Q: The target is a sulfurtransferase from Pseudomonadota.

Target sequence: MTGCAKNEGWFQPLVPVPGVTPVGEAEMLHALNDPDAMVVDMRSMPEFLAATIPTAVNIPFTEVALRMNDLGCDKAADGKWNCTKAKKLYAFCNGPVCPQSPIAIRAITRDGFPANKIFYYRGGMLDWMALGLTTQPGEF

Starting nanobody, numbered sequentially along the chain: QVQLQESGGGLVQAGGSLRLSCAASGNEFLFNRMGWYRQAPGKEREFVAAIYRSGITNYADSVKGRFTISRDNAKNTVYLQMNSLKPEDTAVYYCASKPGKYWGQGTQVTVSS

Here is the predicted structure of the unmutated complex.
């Protein structure tokens, strides 16, 4: 599965894990200029390259738990993840029926990422584009 | 805040090699994706290579197979090994980070035929 099917599947919960903050476009707009925020597009690379939210980096949902060092975590001497220095994570995919970011959020919180640093933009790319907000082709 | 300083540029004959370095200062290196971009005179800046903290890399098609990006997290340094250089690789090479979009001042690479 390389991406979310539009209008297919189940509406995702507003809060995927207790402690995660659901956000809308207003909070996302502030995140674009927040040096303590990381905006992560959890969709497939082709979707990201075609159009994404400005400043977003792409970490597909299947890879996020394997790449927690890319979220600012360090593997401690005991082999567990230490995420105390991680920035605020703003996570999104295509929209409310897209399970990609909720799946990744559940996986990383299970593995030690603090839920209170996670901001879930449930509206995703569908909300962003429907509101007429600026998109960019994804860049590395 | 992050400060980036490139080094290692210079003049080299076609077919030759250079290794660029990008030293990062400040406390943000560990969180940032690091990348190399280049700008030839009269052209727009273009993507060359990127490396994530995890070691995952991406390359522009024009350099794939010839250039290798690497990072040393202990030294807060990113490298670009450039092999089989061509005159069209002539440009100012910039190190950059994301998020925050920090850029270095650039280092000139000139490849003579």
């Amino acid at each position: 599965m390389t991406g979310c099917a539009k209008n297919e599947g189940w509406f995702q919960p507003l809060v995927p894990v207790p402690g995660v903050t659901p956000v809308g476009e207003a909070e996302m707009l502030h995140a674009l200029n927040d040096p303590d925020a990381m905006v992560v597009d959890m969709r497939s690379m082709p979707e990201f390259l075609a159009a994404t939210i400005p400043t977003a980096v792409n970490i597909p949902f299947t890879e996020v738990a394997l790449r927690m060092n890319d979220l600012g975590c360090d593997k401690a001497a005991d082999g567990k993840w230490n995420c105390t220095k991680a920035k605020k994570l703003y996570a999104f995919c295509n929209g409310p029926v897209c399970p990609q970011s909720p799946i990744a959020i559940r996986a990383i919180t299970r593995d030690g990422f603090p839920a209170n640093k996670i901001f879930y933009y449930r509206g995703g790319m569908l909300d962003w584009m429907a509101l007429g907000l600026t998109t960019q082709p994804g860049e590395f | 805040q992050v400060q980036l300083q490139e080094s290692g540029g210079g003049l080299v004959q076609a077919g030759g090699s250079l290794r660029l370095s990008c030293a990062a200062s400040g406390n943000e290196f560990l969180f940032n994706r690091m990348g190399w971009y280049r700008q030839a005179p009269g052209k727009e800046r273009e993507f060359v290579a990127a490396i994530y903290r995890s070691g995952i890399t991406n390359y522009a098609d024009s350099v794939k197979g010839r250039f290798t990006i690497s990072r040393d997290n202990a030294k807060n340094t990113v490298y670009l090994q450039m092999n089989s250089l061509k005159p069209e690789d002539t440009a100012v090479y910039y190190c950059a980070s994301k998020p925050g979009k920090y850029w270095g001042q650039g280092t000139q690479v000139t490849v003579s035929s």

A: Every structure and binding effect here is computed, not measured.

Q: What does the first round, p.Arg33Gly in the binder's CDR1, do?

A: Predicted affinity is essentially unchanged. Neither design settles into a reliable pose, so there are no contacts to compare. The starting sequence remains the template, the best design so far.

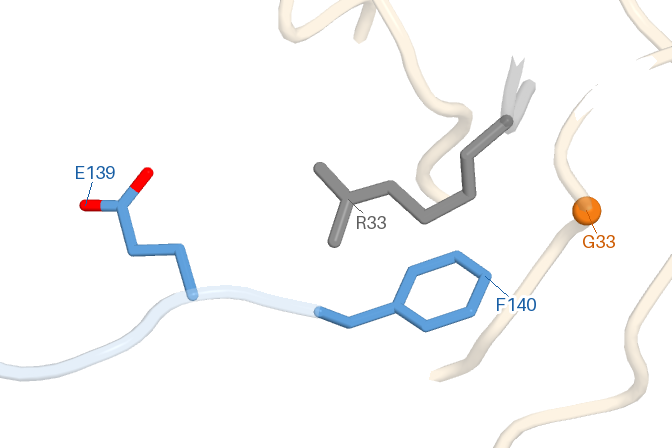
The p.Arg33Gly swap near target Glu139 and Phe140, with the old side chain gray, the new one orange and target residues blue. Dashes in these pictures mark polar contacts in a single prediction; some don't hold up in repeat predictions, and the text doesn't count them.

Q: And p.Arg33Pro?

A: It is predicted to improve binding greatly and becomes the template. A defined pose appears, with Pro33 against target Met38, Val57 and Phe140. Since glycine made no difference, removing arginine seems insufficient. Proline's ring probably suits this hydrophobic patch and may stiffen the loop.

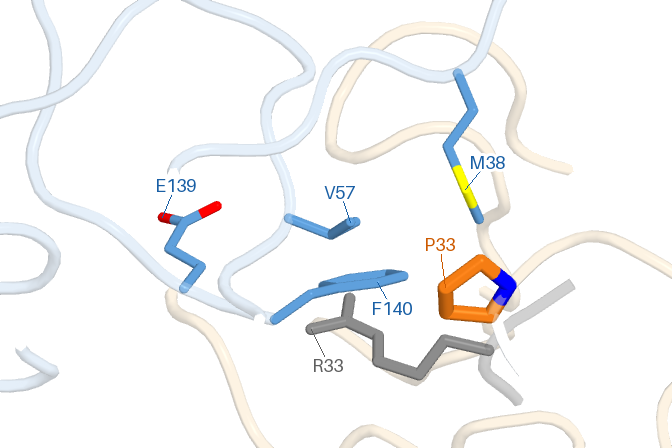
The p.Arg33Pro swap with target Met38, Val57, Glu139 and Phe140.

Q: What about p.Pro99Tyr in CDR3?

A: This is expected to hurt badly and is dropped. Pro99 rests against target Thr55, Val57 and Phe140, whereas tyrosine leaves no dependable pose. Its large ring may not fit there.

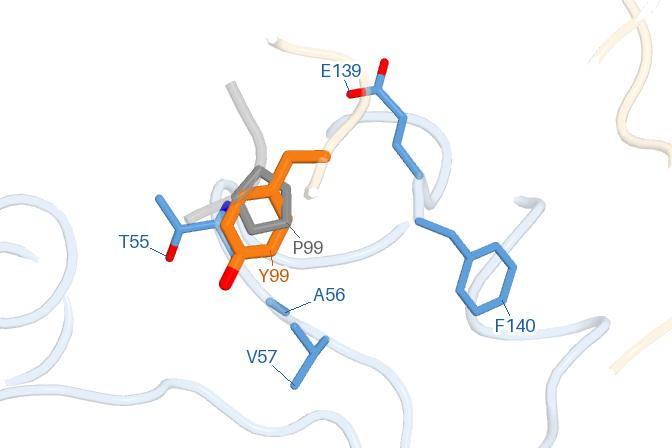
The p.Pro99Tyr swap with target Thr55, Val57 and Phe140.

Q: How does p.Arg53Trp in CDR2 fare?

A: Predicted affinity increases, and the swap joins Pro33 in the template. Arginine's salt bridge to target Asp74 and hydrogen bonds to the Asn69 and Cys73 backbones disappear, leaving the backbone bond to Asp70. Elsewhere, some contacts fade, but binder Asn27 gains hydrogen bonds to target Pro35 and Lys87, and binder Glu28 meets Pro35. The benefit may come from this reseating of CDR1, since tryptophan adds no contact itself.

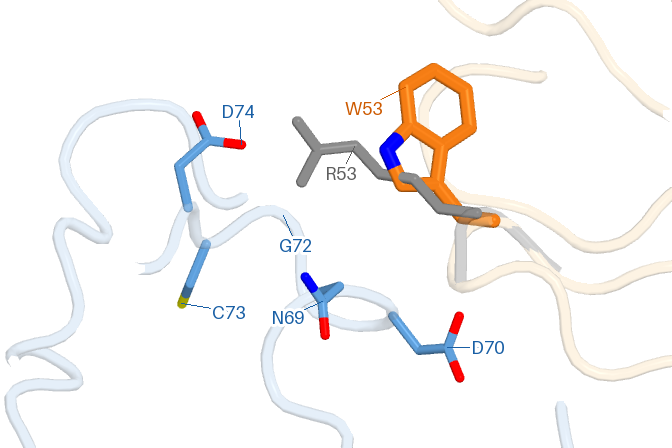
The p.Arg53Trp swap with target Asn69, Asp70, Cys73 and Asp74.

Q: Next, p.Glu28Val in CDR1?

A: The variant is inferior by the score, so Glu28 stays. Valine loses the contact with target Pro35, and binder Asn27 and Leu30 lose their bonds to target Lys87, despite gains elsewhere. A short, branched side chain may be unable to hold this loop against the target.

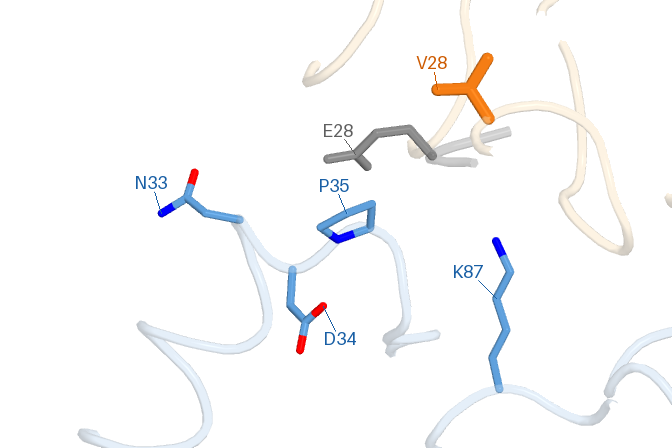
The p.Glu28Val swap with target Pro35 and Lys87.

Q: What happens with p.Tyr52Gly in CDR2?

A: It is expected to be a much weaker binder and is discarded. Tyr52 lies against target Val57 and Asp70 and hydrogen-bonds to the backbone of target Asn58. Glycine only grazes Asp70, probably leaving a gap.

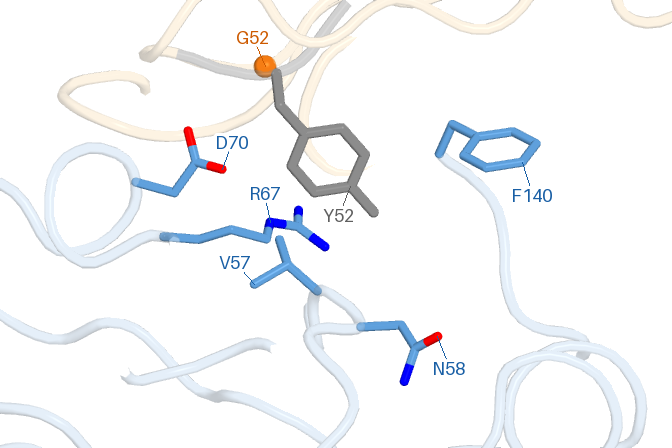
The p.Tyr52Gly swap with target Val57, Asn58 and Asp70.

Q: And p.Phe31Ile in CDR1?

A: That is predicted to impair binding, so the template stands. Phe31 lies along target Gly72, Lys85 and Lys87, where a flat ring can cover the lysines' hydrocarbon stems. Isoleucine touches target Met38 instead, and neighboring backbone bonds to Lys87 vanish. Hydrophobicity alone appears insufficient.

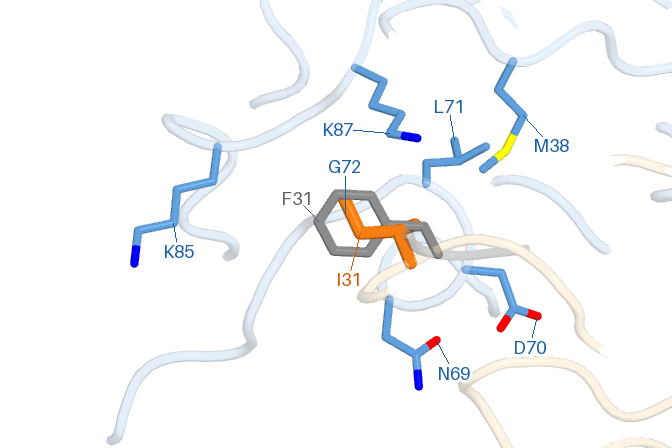
The p.Phe31Ile swap with target Met38, Gly72, Lys85 and Lys87.

Q: What does p.Glu28Phe do?

A: The two designs are about level by the score, and Glu28 is retained. Phenylalanine keeps the contact with target Pro35, adds Asn33 and Asp34, and bonds to Lys87 through its backbone. However, binder Lys101 loses its hydrogen bonds to target Leu32 and Asn33, which may cancel the gain. Alongside valine, this suggests reach matters more than charge here.

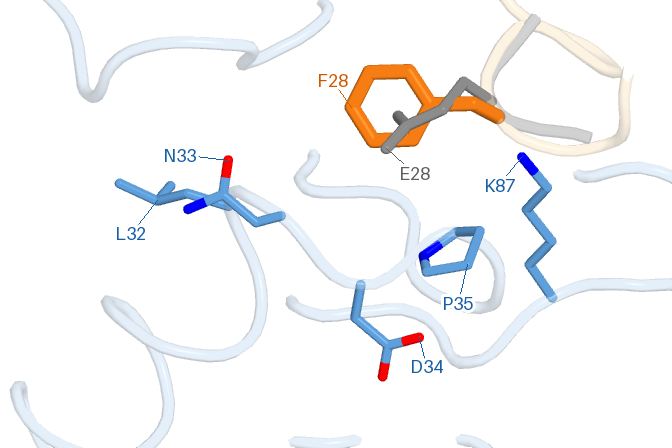
The p.Glu28Phe swap with target Asn33, Asp34, Pro35 and Lys87.

Q: How about p.Lys98Phe in CDR3?

A: Predicted affinity decreases sharply, and the swap is rejected. Lys98 leans on target Thr55. Phenylalanine contacts target Phe140 instead, while binder Tyr37 and Pro99 lose their hold on it. The new ring may displace those partners.

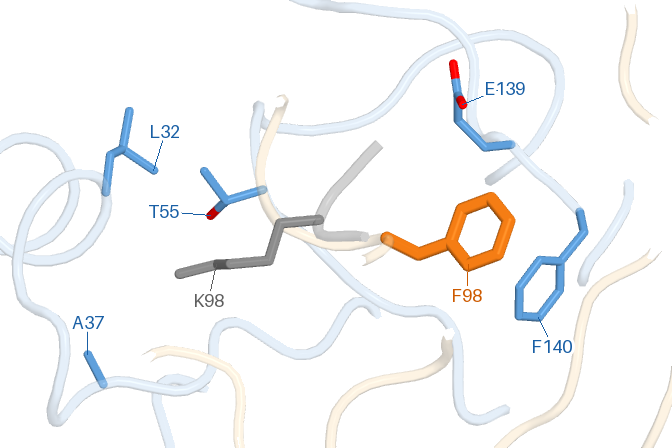
The p.Lys98Phe swap with target Thr55 and Phe140.

Q: And p.Tyr52Arg?

A: It is expected neither to help nor to hurt much, so Tyr52 stays. Arginine still lies against target Asp70 and trades the hydrogen bond to the target's Asn58 backbone for one to its Phe140 backbone. It also approaches the like-charged target Arg67. Unlike glycine, a long side chain with hydrogen-bond donors apparently fills this site adequately.

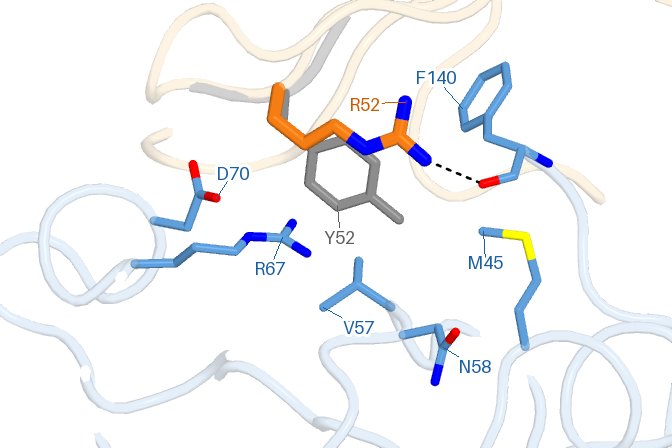
The p.Tyr52Arg swap with target Asn58, Arg67, Asp70 and Phe140.

Q: What follows from p.Met34Thr in CDR1?

A: Predicted binding hardly moves, and the template is unchanged. Both residues only brush target Phe140. Binder Gly100 gains a backbone bond to target Glu139, without evident benefit.

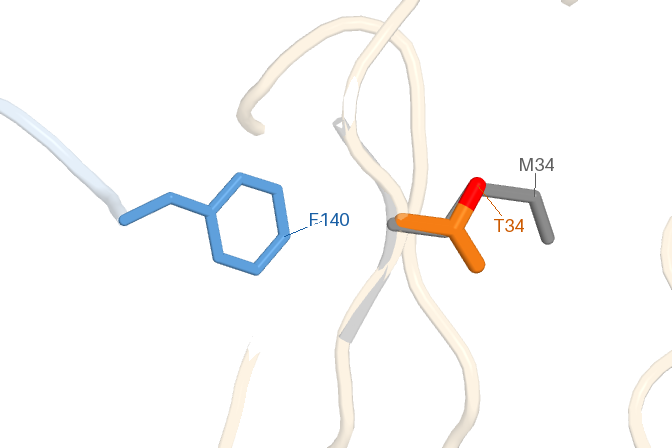
The p.Met34Thr swap with target Phe140.

Q: What about p.Phe31Asp?

A: It is predicted to impair binding severely and is set aside. The ring's contacts with target Gly72, Lys85 and Lys87 give way to an uncertain pose. Aspartate might seem to complement the lysines, but with isoleucine also falling short, the site appears to favor a broad aromatic face.

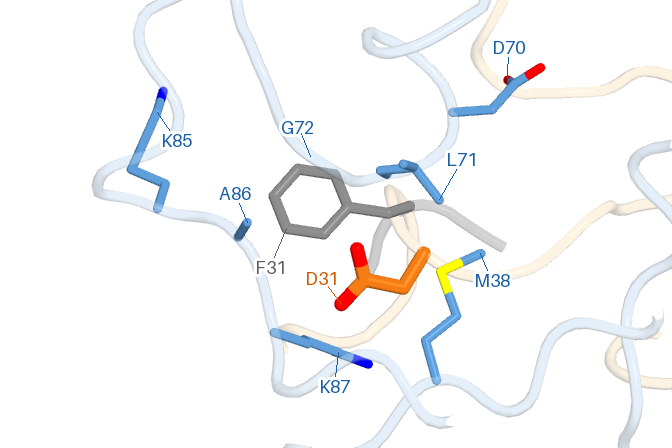
The p.Phe31Asp variant laid onto the template's pose, with target Gly72, Lys85 and Lys87.

Q: How does p.Ser97Asn in CDR3 compare?

A: It is far inferior by the score, so Ser97 remains. Serine has only a glancing contact with target Phe140, and asparagine has no stable one. Binder Asn27, Phe31 and Pro99 each lose a contact too. Serine's own contact cannot explain so large a drop, but the bigger side chain may distort the loop.

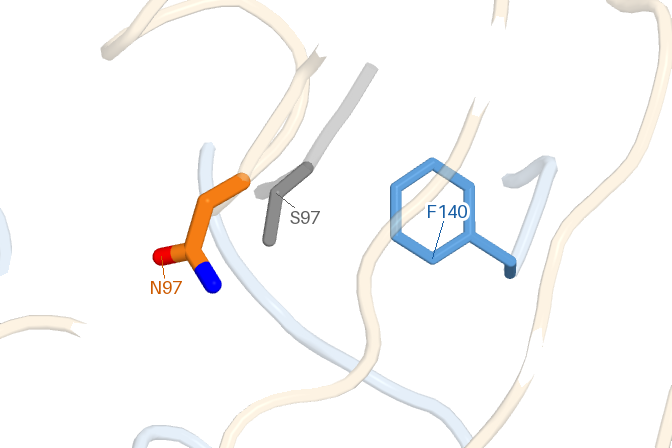
The p.Ser97Asn swap with target Phe140.

Q: And p.Ile56Tyr in CDR2?

A: This is expected to hurt and is not kept. Ile56 nestles against target Arg67, while tyrosine finds no lasting partner. A new hydrogen bond from binder Asn27 to target Asp36 evidently does not compensate.

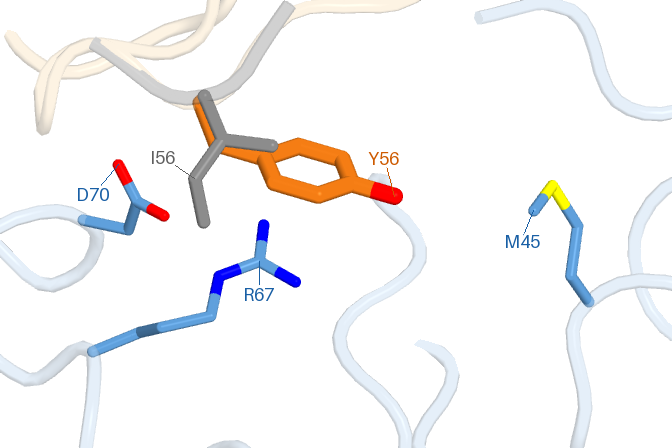
The p.Ile56Tyr swap with target Met45, Arg67 and Asp70.

Q: What does p.Pro99Gly do?

A: It is expected to be a stronger binder and becomes the template. Glycine gives up proline's contacts with target Glu139 and Phe140 but keeps the backbone bond to Gln136. In the binder's framework, Arg45 gains a salt bridge to Glu139, and Tyr37 switches from touching Phe140 to hydrogen-bonding with its backbone. Binder Tyr52 also reaches Phe140, though Pro33 loses it. Given tyrosine's result at position 99 on an earlier template, less bulk may give the target's tail room to settle.

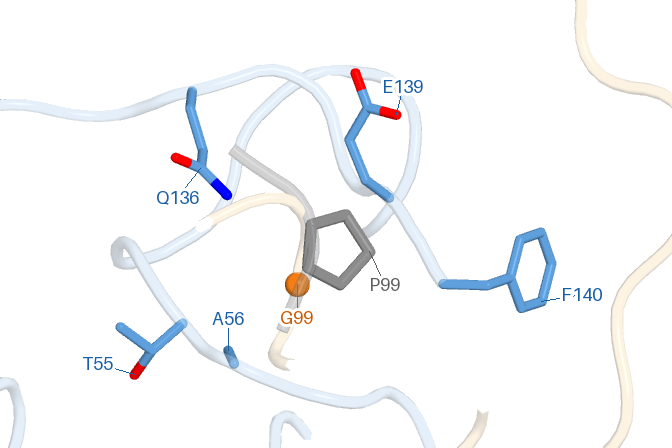
The p.Pro99Gly swap with target Gln136, Glu139 and Phe140.

Q: Which design is best overall?

A: The one carrying p.Arg33Pro+p.Arg53Trp+p.Pro99Gly. It is predicted to bind far better than the start, with a confidently modelled interface.

Its sequence: QVQLQESGGGLVQAGGSLRLSCAASGNEFLFNPMGWYRQAPGKEREFVAAIYWSGITNYADSVKGRFTISRDNAKNTVYLQMNSLKPEDTAVYYCASKGGKYWGQGTQVTVSS

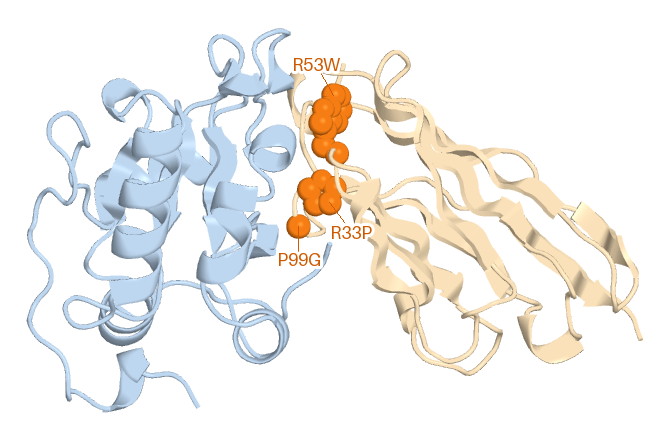
The final complex, with the target pale blue, the binder pale orange and side chains that differ from the start as orange spheres.

Q: What does this target want from a binder?

A: In CDR1, the predictions favor proline at 33 against target Val57, an aromatic ring at 31 along target Lys85 and Lys87, and a side chain at 28 long enough to reach target Pro35. The loop's backbone bonds to Lys87.

In CDR2, they favor a large hydrogen-bonding residue at 52 beside target Asp70, tryptophan over arginine at 53, and isoleucine at 56 against target Arg67. In CDR3, they prefer serine at 97, lysine at 98 by target Thr55, and glycine at 99. The target's terminal Glu139 and Phe140 are held largely by binder Tyr37, Arg45 and Phe47, with help from CDR2, though those framework positions are untested.

The predictions argue against enlarging 97, putting aromatic rings at 56, 98 or 99, shortening 28 to valine, and stripping the large side chain from 31 or 52.